Mutating an antibody Fv against an Actinomycetota glutaredoxin

Target, glutaredoxin: MRDGSVMEIVLLSQDHCKWCDDAKAILERITPAYPASFVVVDLDSAAGRELAARGGVLFPPGLFIDGDLFSYGRLSQRKLARELDQQLSNRDQR

Starting Fv, with VH and VL each numbered sequentially: VH: EVQLVESGGGLVQPGGSLRLSCAASGYTFTDYFIHWVRQAPGKGLEWVGYNDPKTGTSNYNEKFKGRFTISSDKSKNTAYLQMNSLRAEDTAVYYCSRLTDFGGFAYWGQGTLVTVSS VL: DIQMTQSPSSLSASVGDRVTITCRASQATNGLLAWYQQKPGKAPKLLIYSVSSLQTGVPSRFSGSGSGTDFTLTISSLQPEDFATYYCQESSRIPITFGQGTKVEIK

Structure prediction before any mutation:
């Protein structure tokens, strides 16, 4: 099923985090337009701790696309949409 | 290619100590935690803990805290599991592994057998 | 700690059968659930990560589903090489925990 056709997004999140809630709303709104899926990972989980450490996430939320840090802190919908458009274009050149 | 190779297993008497090594290659060692997972003969998998090679921070399954120490040496791309006060129930194959960003263990060594027997 | 309970503990099935293995978590998880296959004398092999994502090189007859506390591994058409023990694993919390395993025997 995974063959590189779906972009995998991780949102590192915490409870009581306004920017985390906003980021989730952005992802729910725009990812249906792309071959993309996302999962919300608790920053205090084993996977969350490891991913935050590797990506250098200093404060939530953290957003990773296919394992690479895209941003942390307040998420820009416009910047994210631009990145997803670019990723989709790169995949079509295969 | 990512490779993990455990070594240092063997026969040890109860109350003894043993240090296992996990030599890592094929990736930037400090970018990923090294986890230890064990499996007693005929039994299931049991997570022991991890070490973050970048900071030296470790975390443990509470069951092993105080007897087992996980560490690493980033100059040698090697993680360690120091086991003290060994008991018969510590007899197992010990694996080191790397966790993926999505919480699964995709890379495993072949394991090293520790036998605790009088 | 999250306890993972697999069902059944063992099963026997024929080549071509659809096989379903379930895993129940003692608490809700955040979707970081994985499935492994292990053959005697070998390290576990990752099949499924993030509940339903197929690891590279794993045959498409394997699939995962579920959410919250209930998760399922399905083998759509059992093959002779699928004789193995299967484990679920969560990493929503520390400690990371595994199910007790399900042994699949081929008739």
């Amino acid at each position: 099923m995974r063959d590189g056709s779906v972009m995998e997004i991780v949102l590192l999140s915490q409870d009581h985090c306004k920017w985390c809630d906003d980021a989730k709303a952005i992802l729910e709104r725009i990812t249906p337009a792309y071959p993309a899926s996302f999962v919300v990972v608790d920053l205090d989980s084993a996977a969350g701790r490891e991913l935050a450490a590797r990506g250098g996430v200093l404060f939530p939320p953290g957003l990773f696309i296919d394992g690479d840090l895209f941003s942390y802190g307040r998420l820009s919908q416009r910047k994210l949409a631009r990145e997803l458009d670019q990723q989709l274009s790169n995949r079509d050149q295969r | 290619e990512v490779q993990l190779v455990e070594s240092g297993g063997g026969l040890v008497q109860p109350g003894g100590s043993l240090r296992l090594s996990c030599a890592a290659s094929g990736y930037t060692f400090t970018d990923y935690f090294i986890h230890w997972v064990r499996q007693a003969p005929g039994k299931g998998l049991e997570w022991v803990g991890y070490n973050d090679p970048k900071t030296g921070t470790s975390n443990y399954n509470e069951k092993f805290k105080g007897r087992f120490t996980i560490s690493s040496d980033k100059s040698k791309n090697t993680a360690y599991l120091q086991m003290n006060s060994l008991r018969a129930e510590d007899t197992a194959v010990y694996y080191c592994s790397r966790l993926t960003d999505f919480g699964g263990f995709a890379y495993w060594g072949q394991g090293t057998l520790v036998t605790v027997s009088s | 700690d999250i306890q993972m309970t697999q069902s059944p503990s063992s099963l026997s099935a024929s080549v071509g059968d659809r096989v379903t293995i379930t895993c129940r978590a003692s608490q809700a998880t955040n979707g970081l659930l994985a499935w492994y296959q292990q053959k005697p004398g070998k390290a576990p092999k990752l099949l499924i990560y993030s509940v339903s994502s197929l690891q590279t090189g794993v045959p498409s007859r394997f699939s995962g589903s579920g959410s919250g506390t209930d998760f399922t591994l399905t083998i759509s058409s059992l093959q002779p090489e699928d004789f193995a023990t299967y484990y679920c694993q969560e990493s929503s919390r520390i400690p990371i925990t595994f199910g007790q395993g399900t042994k699949v025997e081929i008739k």

Nothing was measured in a lab: all structures and outcomes here are computational predictions.

1. VH F33Y came with VH K54T. F33 had packed against target E50 and A53, with a backbone hydrogen bond to E50, while K54 only grazed the target. Relative to the starting baseline, predicted binding deteriorated. The variant had no reliable pose, so contacts could not explain why.

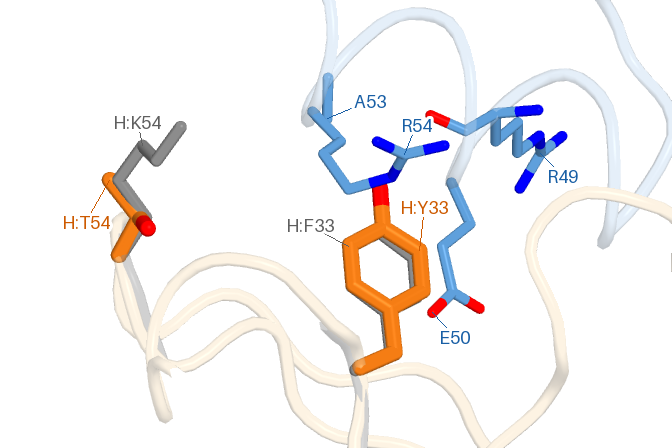
VH F33Y and K54T overlaid on the earlier pose near target R49, E50, A53 and R54, with old side chains gray, new ones orange and target residues blue. Here and below, any dashes link polar atoms that lie close in one sampled model; some don't hold up in repeat predictions, and the text doesn't count them.

2. VL L54K came with VL I94N. L54 had no steady contact, and I94 lay against target A46 and R49. Next to the baseline, this variant was predicted to bind far better, and it became the new baseline. N94 packed on target S45 and hydrogen-bonded to the A46 backbone. VH W47 and Y50 also reached A46, and VL S92 paired backbones with target D42. K54 still had no steady contact, so the likelier cause was a polar amide suiting the exposed backbone near the start of a target helix.

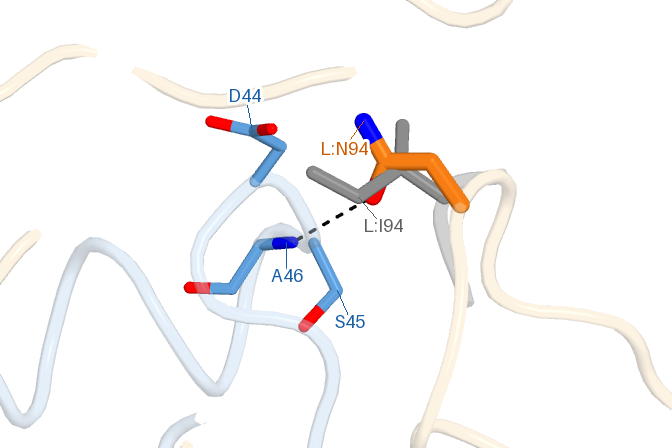
VL I94N by target D44, S45 and A46, with the old binder overlaid on the new pose.

3. VH D101F came with VL S92N. D101 had touched target L51 and salt-bridged to R54, while S92 had its backbone bond to D42. In silico, the pair looked like a wash, and the baseline stayed. F101 reached target V10, L51, F64 and G67, but N92 lost the backbone bond and VL N94 lost its contacts. New hydrophobic packing may have offset those losses.

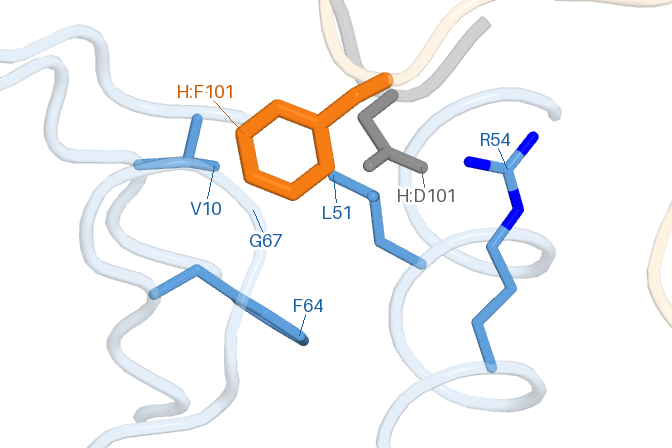
VH D101F among target V10, L51, R54, F64 and G67.

4. VH F33A came with VL S50Y. F33 had covered target R49, E50 and A53, while S50 just brushed E8. When modeled, the complex was strongly destabilized. A33 kept only its E50 contacts, and Y50 reached target V39 and V40, bonding to the V40 backbone. Losing the ring's coverage of the helix plausibly outweighed that gain.

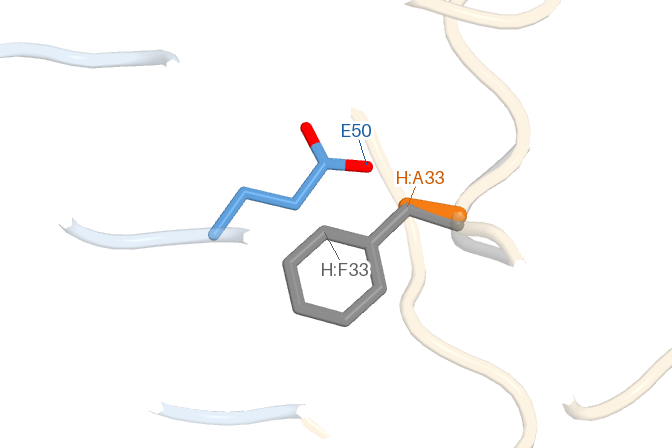
VH F33A by target E50, with the old binder overlaid on the new pose.

5. VL R93A came with VL N94L. R93 had grazed target D42 and S45, while N94 held S45 and the A46 backbone. For predicted binding, the pair was highly detrimental. No reliable pose emerged, though leucine's side chain cannot hydrogen-bond as asparagine's does, which may have contributed.

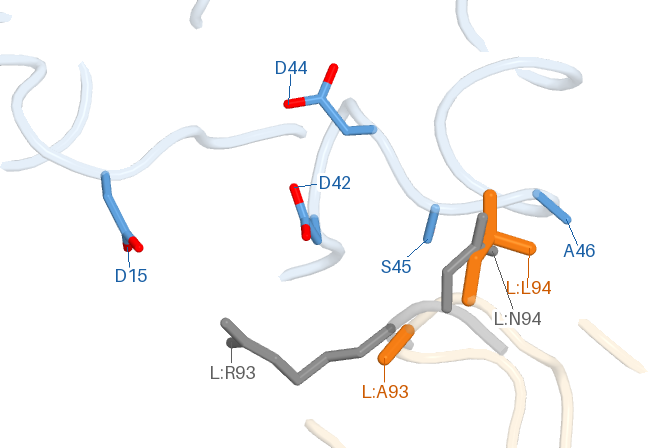
VL R93A and N94L overlaid on the earlier pose near target D42, D44, S45 and A46.

6. VH F33N came with VL N30Y. F33 had covered target R49, E50 and A53, and N30 had bonded to the V40 backbone. Against the baseline, predicted binding deteriorated sharply. N33 added a hydrogen bond to E50 but gave up R49 and A53, while Y30 touched V40 without bonding. Either loss could have been responsible.

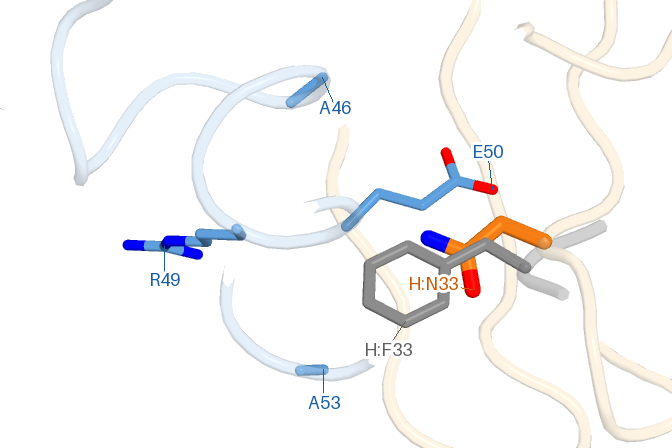
VH F33N by target A46, R49, E50 and A53.

7. VH D101F came with VL G31L. D101 had contacted target L51 and R54, and G31 had only skimmed V39. This variant was predicted to bind better than the baseline and replaced it. F101 packed on L51 and R54. L31 still hardly touched V39, but neighboring VL N30 gained target F38 and a backbone pairing with V40, and VL L32 gained V39. Replacing a flexible glycine may have settled the loop against this strand, though F101 could share the credit.

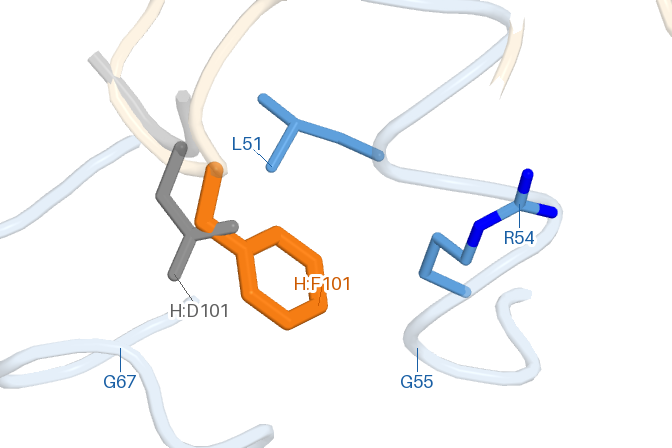
VH D101F by target L51, R54, G55 and G67.

8. VH F33Y came with VL S92N. F33 had rested on target R49 and E50, while S92 bonded to the V40 and D42 backbones. In silico, this looked like a major downgrade. Y33 kept E50 but traded R49 for A53. N92 lost its bonds and VL N30 lost its backbone pairing, although VL R93 gained a salt bridge to D42. As in round 3, asparagine at VL 92 seemed to disturb nearby backbone contacts.

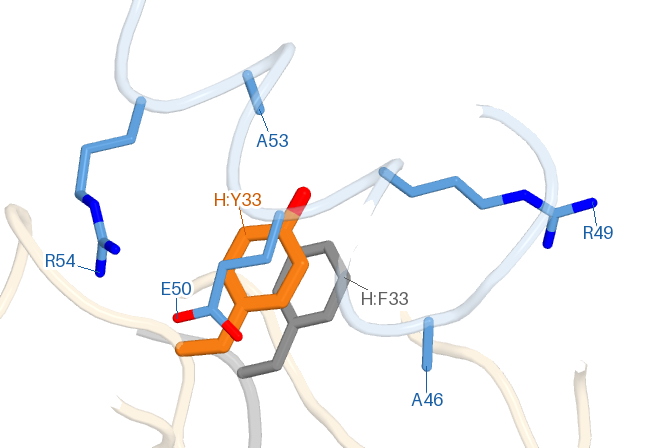
VH F33Y by target A46, R49, E50, A53 and R54.

9. VH D31S came with VL S91G. D31 had lightly touched target R54, and S91 had grazed V41, S45 and A47. The modeled complex was destabilized. Both new residues remained marginal, but VL S92 lost its V40 bond, VL N30 lost F38, and VH F101 traded R54 for V10. Glycine may have loosened CDR-L3, or the negative charge near R54 may have been missed.

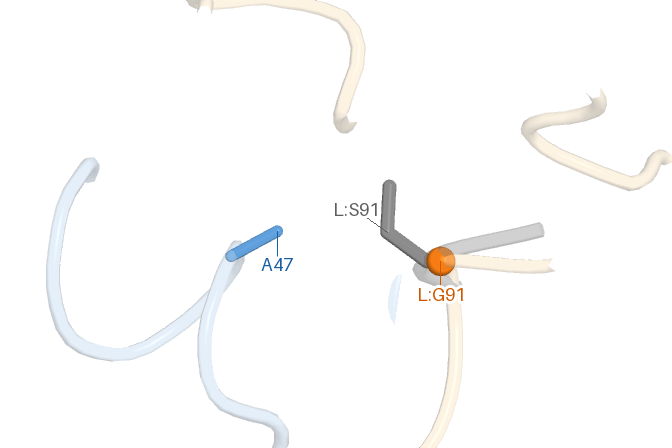
VL S91G by target A47.

10. VH L99N came with VL N94K. L99 had packed on target A47, and N94 had held S45 and the A46 backbone. As far as predicted binding went, this was very detrimental. N99 bonded to target E50, while VH H35 lost its own bond there. K94 only brushed D44 and S45, and VH W47 lost A46. The long lysine probably fitted poorly where the compact amide had sat.

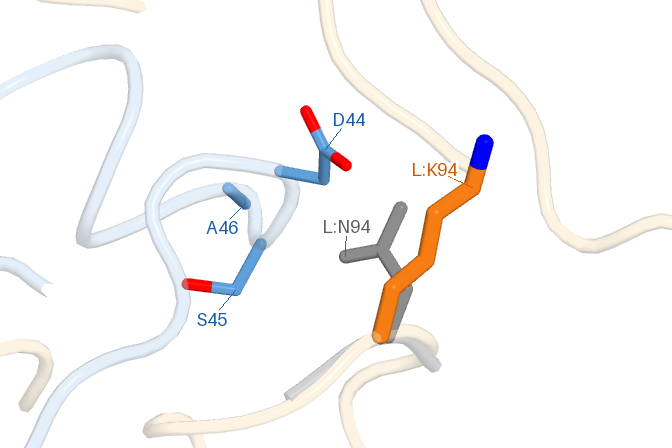
VL N94K by target D44, S45 and A46.

11. VH Y50F came with VL S91A. Y50 had packed on target A46, and S91 sat loosely by V41, S45 and A47. Predicted binding deteriorated relative to the baseline. Each mutation removed a hydroxyl, but F50 still packed on A46 and A91 remained marginal, so the contacts offered no clear explanation.

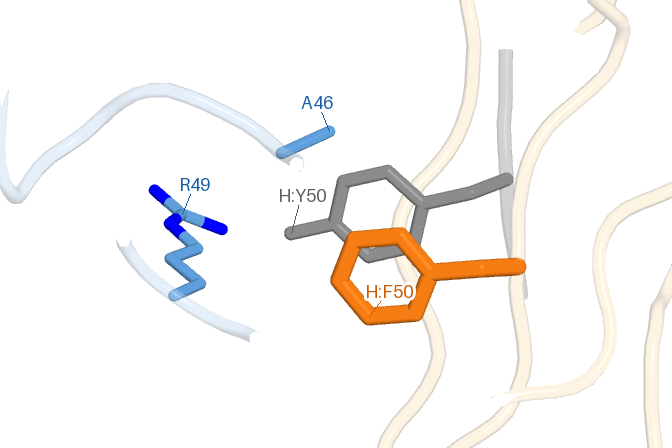
VH Y50F by target A46 and R49.

12. VH D31Y came with VL N30V. D31 had grazed target R54, while N30 lay along F38, V39 and V40, bonding to the F38 and V40 backbones. The variant was predicted to bind worse than the baseline. Y31 remained marginal, V30 had no steady contact, and VL S92 lost its V40 bond. The strand's exposed backbone probably needed a polar partner, which valine's side chain could not supply.

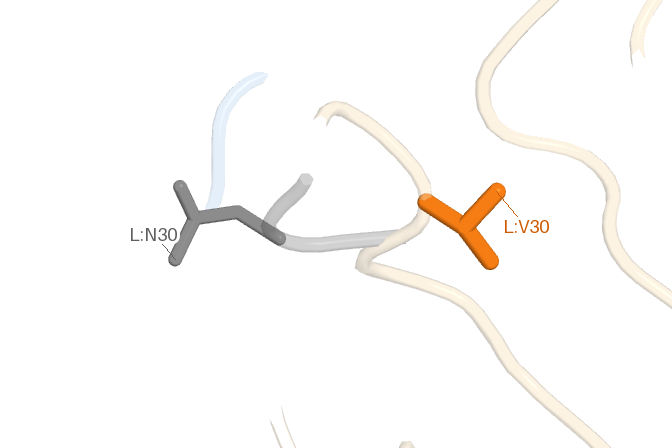
VL N30V, with the old binder overlaid on the new pose and no target residue near enough to draw.

13. VH F101W came with VL I96W. F101 had packed on target L51 and R54, and I96 on A46. Checked in silico, the pair looked like a large downgrade. W101 kept L51 but traded R54 for F64 and G67, while W96 touched A46 and A47. Despite the added contacts, either tryptophan may have been too bulky.

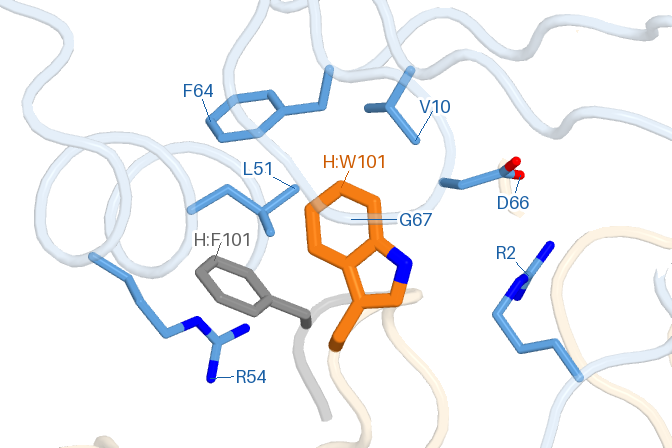
VH F101W among target V10, L51, R54, F64, D66 and G67.

14. VH L99F came with VH F102D. L99 had touched target A47, and F102 had packed on V10, D66 and G67. The modeled complex was essentially unaffected, and the baseline stayed. F99 kept A47, D102 had no steady contact, and VH H35 lost its E50 bond. Either those lost contacts mattered little or F99 compensated.

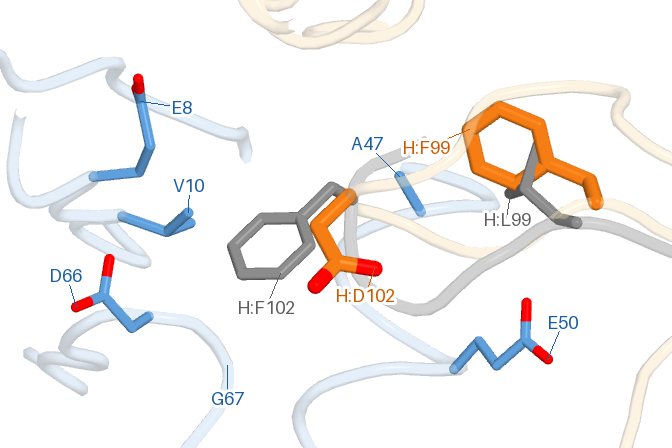
VH L99F and F102D near target V10, A47, E50, D66 and G67.

15. VH F102L came with VL N94L. F102 had covered target V10, D66 and G67, while N94 held S45 and the A46 backbone. For predicted binding, the pair was strongly detrimental, and the pose shifted. L102 kept only V10. L94 packed on A46 and R49 as the original isoleucine had, and VH W47 and Y50 lost A46. This resembled round 2 in reverse, making N94L the likelier cause.

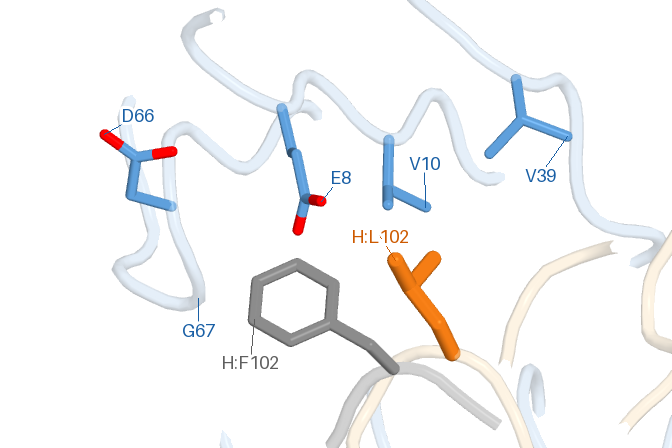
VH F102L by target E8, V10, V39, D66 and G67.

16. VH F101N came with VL Y49D. F101 had packed on target L51 and R54, while framework Y49 only brushed E8. Predicted binding improved, and this became the baseline. N101 kept L51 and hydrogen-bonded to R54, and D49 formed a salt bridge with target R2. Giving each arginine a polar partner probably helped, though the two effects were not separated.

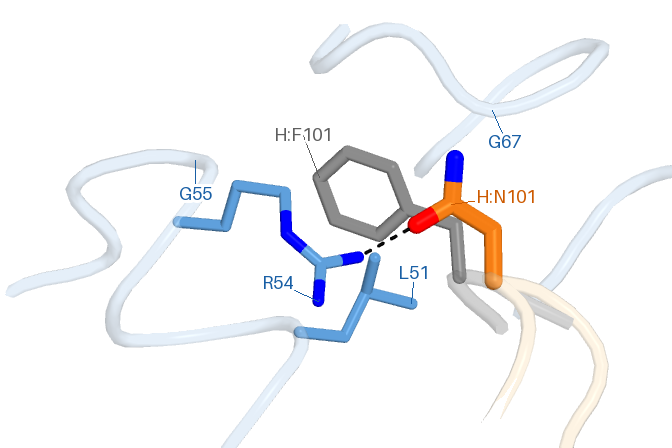
VH F101N by target L51, R54, G55 and G67.

The best design came from round 16 and carried VH D101N plus VL G31L, Y49D, L54K and I94N. It had a confidently modeled interface and was predicted to bind far better than the start.

Final sequence: VH: EVQLVESGGGLVQPGGSLRLSCAASGYTFTDYFIHWVRQAPGKGLEWVGYNDPKTGTSNYNEKFKGRFTISSDKSKNTAYLQMNSLRAEDTAVYYCSRLTNFGGFAYWGQGTLVTVSS VL: DIQMTQSPSSLSASVGDRVTITCRASQATNLLLAWYQQKPGKAPKLLIDSVSSKQTGVPSRFSGSGSGTDFTLTISSLQPEDFATYYCQESSRNPITFGQGTKVEIK

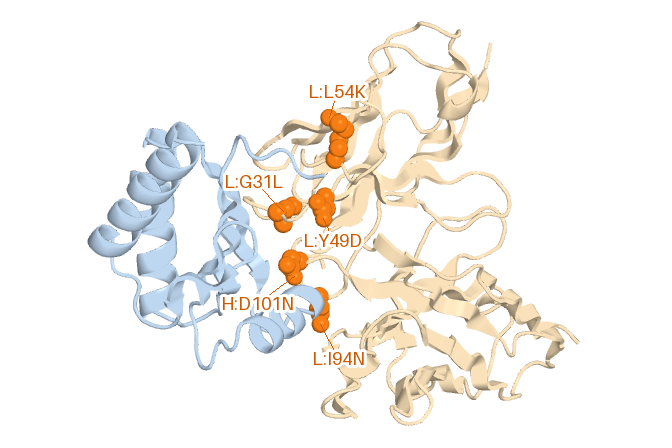
The final complex, with the target pale blue, the binder pale orange and side chains that differ from the start as orange spheres.

Mutations always came in pairs, so single-position preferences remain inferences. The predictions favor polar partners for the target's exposed backbone: asparagine at VL 94 for S45 and A46, and asparagine at VL 30 with a small serine at VL 92 along the F38 to D42 stretch. Leucine at VL 31 may support that arrangement.

On the target helix, they favor phenylalanine at VH 33 over R49 and E50, with VH W47 and Y50 against A46 and a hydrophobic VH 99 on A47. VH 101 accepted several side chains that touched L51, and the best design used asparagine there to bond with R54. An acidic VL 49 suited target R2, while VH F102 seemed more negotiable.

The predictions argue against leucine or lysine at VL 94, asparagine at VL 92, replacing VH F33 or VL N30, trimming VL S91, and placing tryptophans at VH 101 and VL 96 together.